The target was a putative RNase H-like HicB family nuclease from Pseudomonadota.

Target sequence: MRYPIAIELGDEEHCYGVVVPDLPGCFSSGDSIDDAITNAHEAVMLHLESYLDQGLAFPKPLPIDEHRKNPEFDGWVWAMVSVDLSQLDDNVERVNITVPKRVLRVIDEGAKRAGENRSSFLAKAGLDAARVALEAAIK

Starting nanobody, numbered sequentially: QVQLVESGGGLVQPRGSLRLSCAASGFPLSSYIMSWYRQAPGKEREMVSTIIGRGSITNYSDSVKGRFTISRDNAKNTVYLHMNSLKPEDTAVYYCNARNNSYNPWGQGTQVTVSS

Nothing was measured in the lab: the structures were predicted, and each effect was judged by the model's score for the interface.

The first step, G55R in the binder's CDR2, made predicted binding much weaker. The glycine had made no consistent contact, and with arginine the model could not place the nanobody reliably, so there were no new contacts to explain the loss. The starting design remained the baseline.

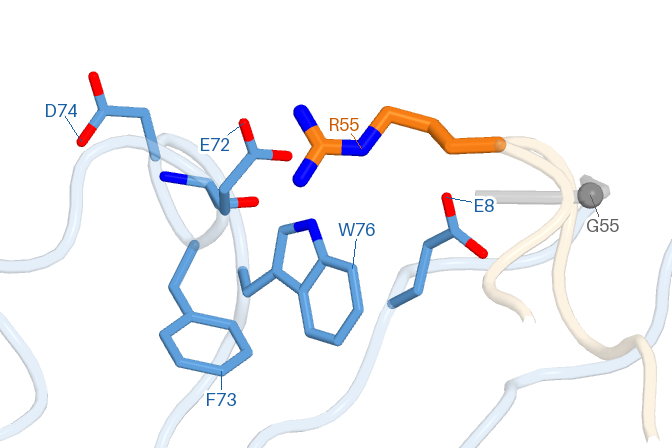
G55R laid onto the earlier pose near target E8, E72, F73 and W76, with the old residue gray, the new one orange and the target blue. The close-ups each come from a single predicted structure, whose polar contacts are dashed; only those that persist from model to model count as bonds in the text.

With S31K in CDR1, predicted affinity increased, and the mutation was kept. Serine had only grazed target E13 and C15, whereas lysine lay against E13 and H14. Its length and positive charge probably suited this acidic target loop, which also carries D11 and E12.

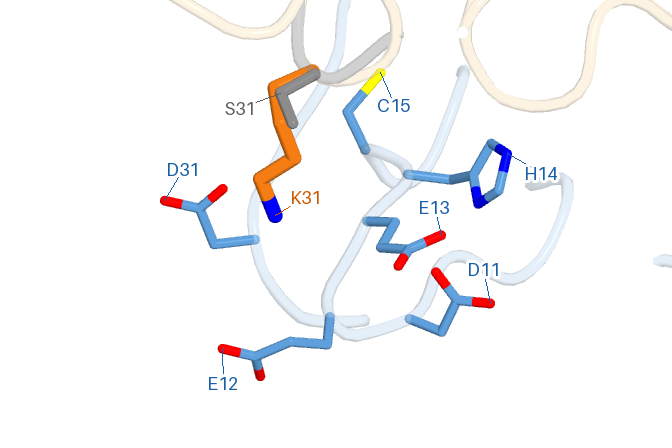
S31K beside the target loop from D11 to C15.

R54K+G55Y+S56A was predicted to destabilize the complex greatly. Lysine preserved the salt bridge to target D11 but not the hydrogen bond to the L9 backbone. Alanine gave up serine's hydrogen bond to target E8, although the binder backbone at 54 and 55 now bonded to that residue. Binder I57 also came away from target G17, V19 and F27, a loss of nonpolar packing that may have mattered but could not be traced to one mutation.

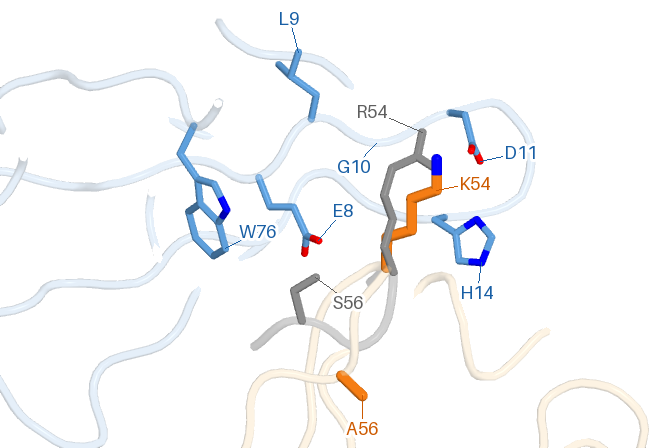
R54K and S56A near target E8, L9, D11 and H14.

G53P+I57D+R99M was inferior to the baseline by the score. Proline settled against target C15, and position 99 stayed marginal to the interface. Aspartate at 57 kept target V19 and F27 but lost G17 and W76, and it brought a negative charge close to target E72. That repulsion was a plausible cost, as was the loss of the backbone hydrogen bond between binder S30 and target C15.

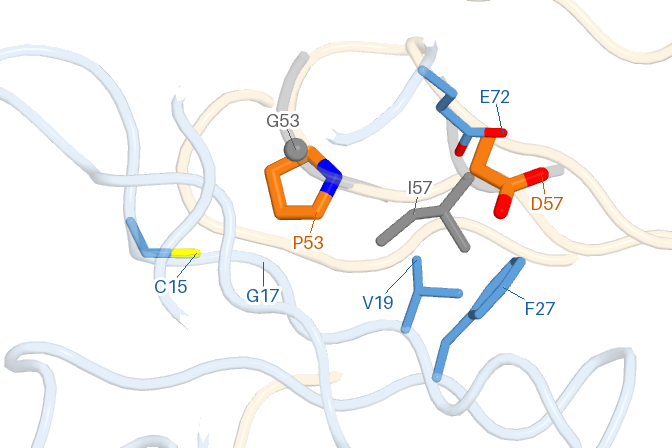
I57D and G53P near target C15, V19, F27 and E72, with the old binder laid onto the new pose.

S30G left predicted affinity essentially unchanged and was not adopted. Serine's contacts with target E13 and H14 disappeared, but the main-chain bond to C15 survived, and binder N74 in the framework gained a hydrogen bond to target H14. The serine side chain therefore seemed dispensable.

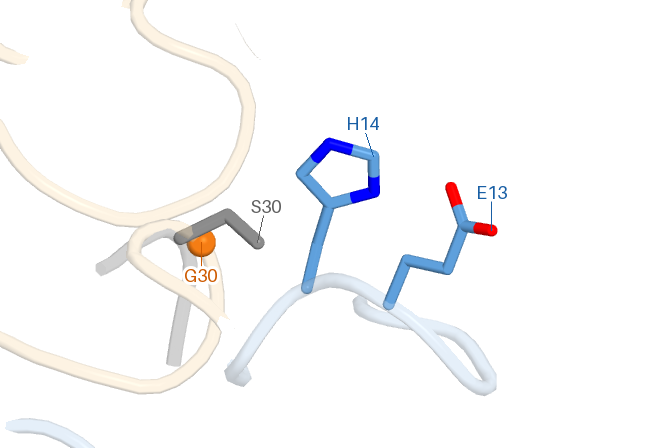
S30G next to target E13 and H14.

Predicted binding was stronger with Y32L+G55R+I57Y, which became the baseline. Tyrosine at 57 retained target V19, F27 and W76 and traded G17 for E72 and F73, plausibly a good match for so aromatic a patch. Binder R55 rested on target E8 and bonded to it through its own backbone, while position 32 still only skimmed target C15. Binder K31 gained a bond to the target E12 backbone, and binder R54 lost its salt bridge to D11. G55R had been very damaging alone, so its effect evidently depended on the surrounding sequence.

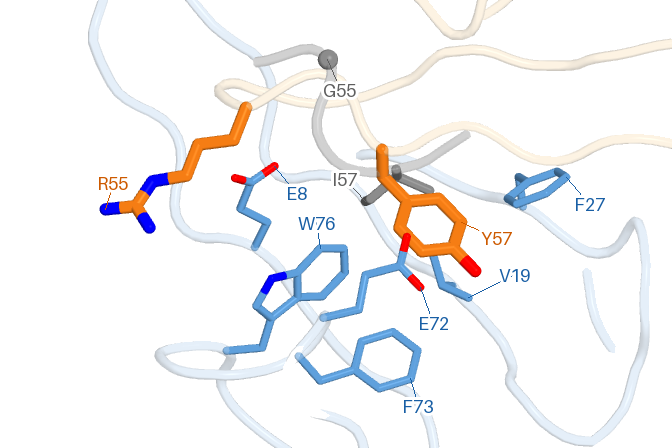
I57Y and G55R among target E8, V19, F27, F73 and W76, with the old binder laid onto the new pose.

After I52R+R54Y, predicted affinity decreased sharply. Binder I52 had sat against target G17, and R54 had engaged target E8, L9 and H14. The variant had no trustworthy placement, so it was only a guess that a partly buried charge at 52, or a rigid ring at 54, disrupted the fit.

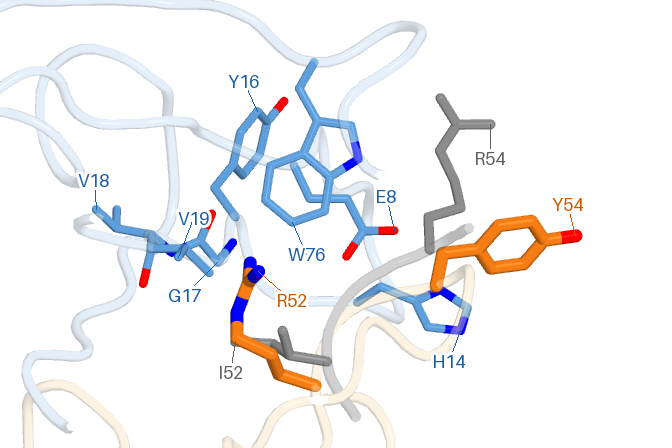
I52R and R54Y near target E8, H14, G17 and V19.

The next step, L29V+I52L+N101H, was predicted to stabilize the complex and was carried forward. Leucine at 52 kept target G17 and also reached F27, suggesting that its different branching filled the space better. Position 29 made no lasting target contact before or after, and histidine at 101 lay against target N39 as asparagine had. The added nonpolar contact was the most visible change, though this step did not isolate it.

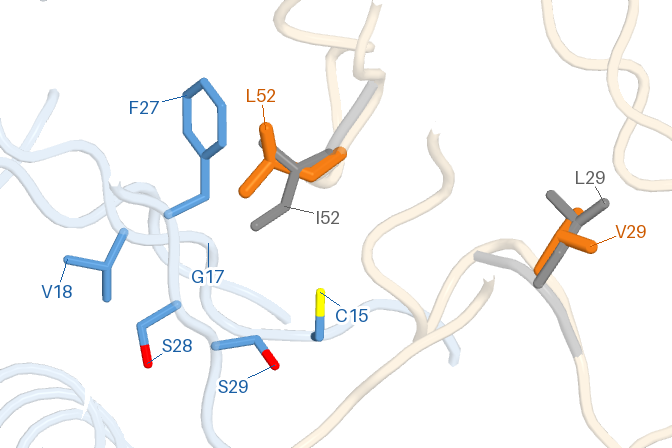
I52L and L29V with target C15, G17, F27 and S29.

P28K was about level with the baseline by the score and was left out. Where proline had made no regular contact, lysine formed a salt bridge with target E13. Ion pairs at the rim of an interface often gain little over hydration, which may have been the case here.

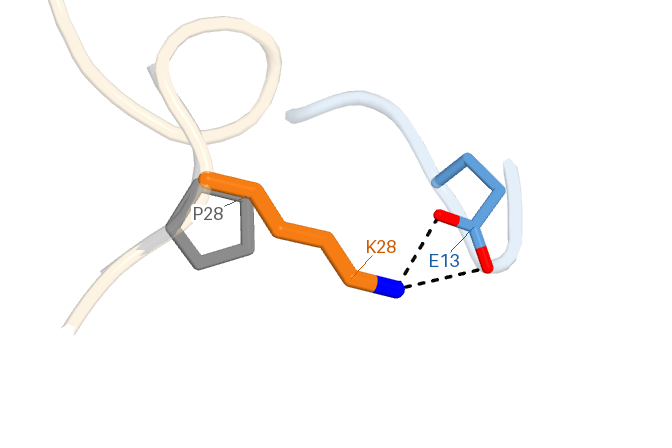
P28K alongside target E13.

L32D made predicted binding weaker. Both residues merely brushed target C15, and binder R99 even gained a hydrogen bond to the target F27 backbone, so the contacts did not explain the result. The charge may have been unfavorable within the nanobody itself.

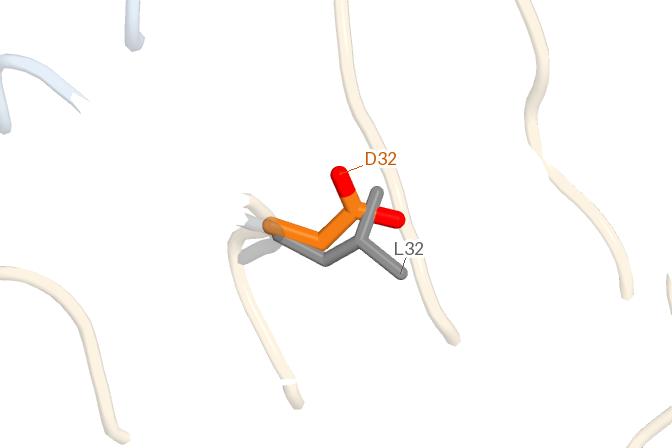
L32D, with no target residue near enough to be drawn.

S30G+N59F was superior by the score and became the baseline. Asparagine at 59 had touched only target F27, while phenylalanine spread across P24, G25 and F27. Glycine at 30 again kept the backbone bond to target C15, and binder N74 again bonded to target H14. Because S30G alone had been neutral on an earlier baseline, the broader nonpolar contact at 59 was the likelier source of the gain.

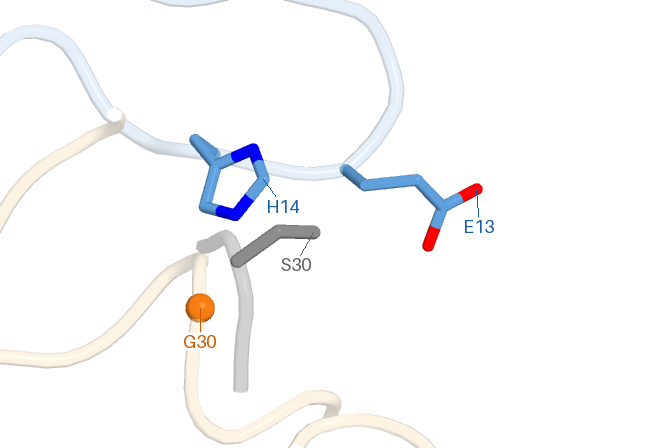
S30G with target E13 and H14.

For G53R+R55E+Y57G, predicted affinity decreased steeply. The pose shifted, and arginine at 53 engaged target E8, L9, D11 and H14, much as binder R54 had at the start. Glutamate at 55 lost contact with target E8, perhaps through repulsion, and glycine at 57 removed the ring that had covered target V19, F27, F73 and W76. The new contacts apparently could not make up for these losses.

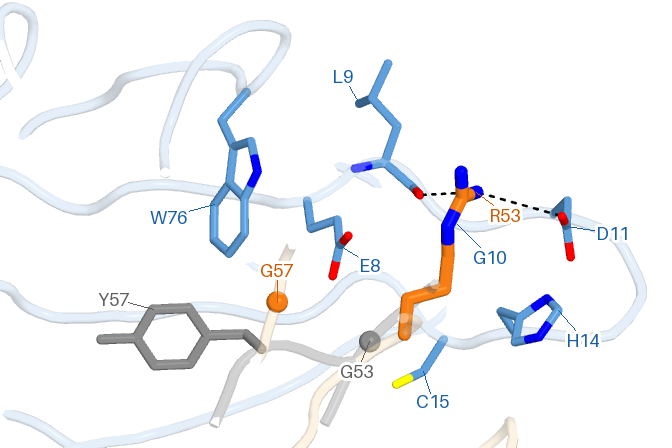
G53R and Y57G near target E8, L9, D11, H14 and W76.

G53I+R55Y was far inferior by the score. Tyrosine kept the contacts that arginine had made with target E8, and isoleucine reached target H14. However, CDR1 loosened: binder G30 lost its backbone bond to target C15, K31 left target H14, and I33 left target F27. Bulk at 53 may have wedged the chains apart, although neither mutation was tested alone.

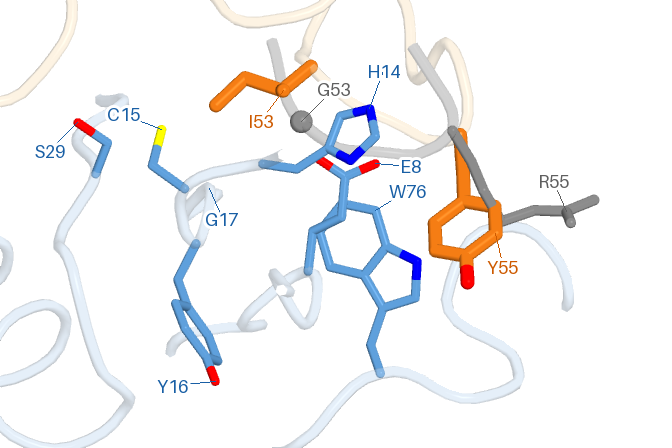
R55Y and G53I beside target E8, H14 and C15.

Predicted binding was much weaker with L32N+I33L+R54F. Phenylalanine at 54 kept target E8 and H14 but lost the D11 contact and the hydrogen bond to the L9 backbone, which its ring could not supply. Leucine at 33 no longer reached target S29, binder L52 slipped off target F27, and position 32 remained peripheral. Putting a nonpolar ring beside an acidic loop was one likely contributor.

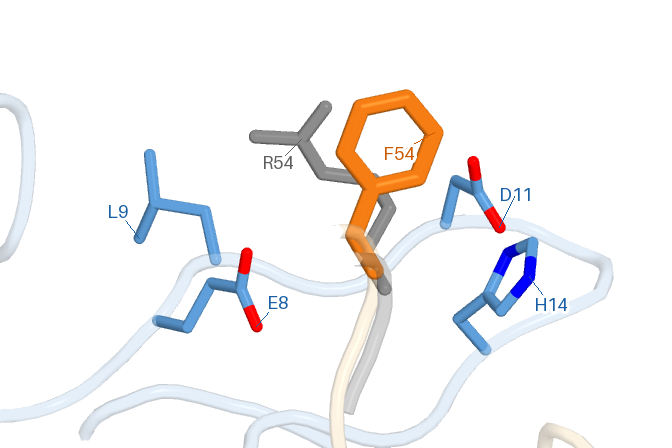
R54F among target E8, L9, D11 and H14.

I33F+H101R was predicted to destabilize the complex. Arginine at 101 maintained histidine's packing and hydrogen bond with target N39 and added a salt bridge to target D35. Phenylalanine at 33, like leucine before it, lost target S29, hinting that the β-branched isoleucine fitted this strand better, though the two effects could not be separated.

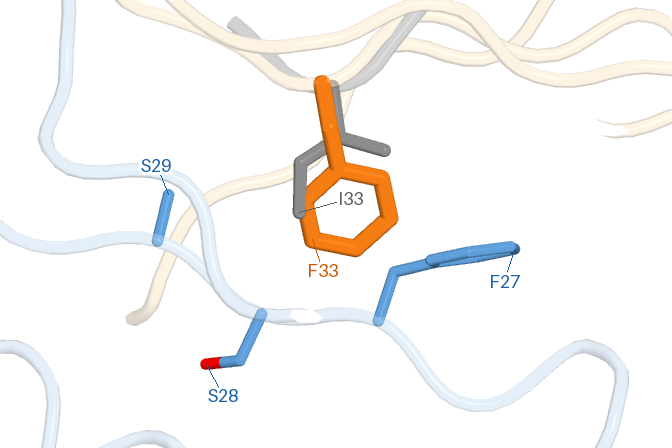
I33F against target F27, S28 and S29.

The reversion H101N made no appreciable difference to predicted binding, so histidine stayed. Asparagine still lay against target N39 but lacked the hydrogen bond. That bond thus seemed to add little, and the earlier gain from L29V+I52L+N101H probably came from one or both of the other mutations.

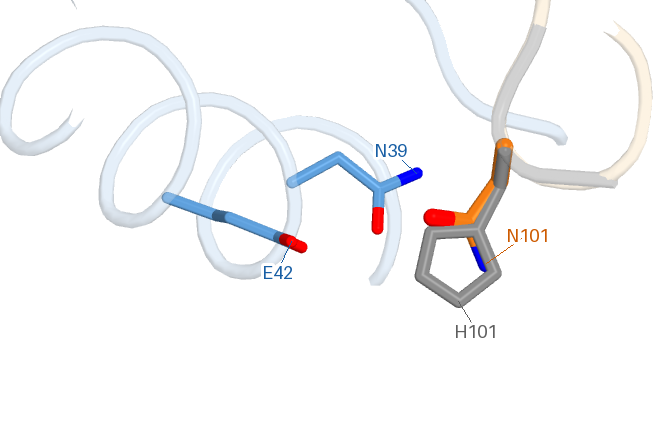
H101N near target N39 and E42.

The best design overall carried L29V+S30G+S31K+Y32L+I52L+G55R+I57Y+N59F+N101H. Its interface was modelled with confidence, and its predicted binding was far stronger than that of the starting nanobody.

Final sequence: QVQLVESGGGLVQPRGSLRLSCAASGFPVGKLIMSWYRQAPGKEREMVSTILGRRSYTFYSDSVKGRFTISRDNAKNTVYLHMNSLKPEDTAVYYCNARNHSYNPWGQGTQVTVSS

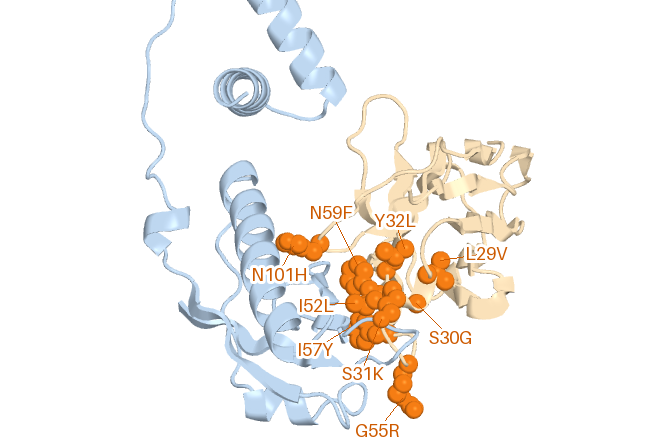
The whole final complex, with the target pale blue, the binder pale orange and side chains that differ from the start as orange spheres.

Taken together, the predictions favored a binder that covered target F27 and its neighbors with nonpolar side chains. That meant leucine at 52, tyrosine at 57 extending to target V19, F73 and W76, and phenylalanine at 59 over target P24 and G25. Isoleucine at 33 followed the target strand from F27 to S29, with binder M47 and T50 also meeting F27.

Along the acidic target stretch from E8 to H14, they favored long, basic side chains: lysine at 31, arginine at 54 and, in the company of binder L32 and Y57, arginine at 55. Packing and hydrogen bonds involving the backbone, including the one from binder position 30 to target C15, appeared to count for more than salt bridges. Position 30 accepted serine or glycine, and 101 accepted asparagine or histidine.

The predictions disfavored aspartate at binder position 32 and G55R alone in the starting design. They also went against every variant that replaced binder I33, G53 or R54, put arginine at 52, or put aspartate or glycine at 57, although those changes were seen only in combinations.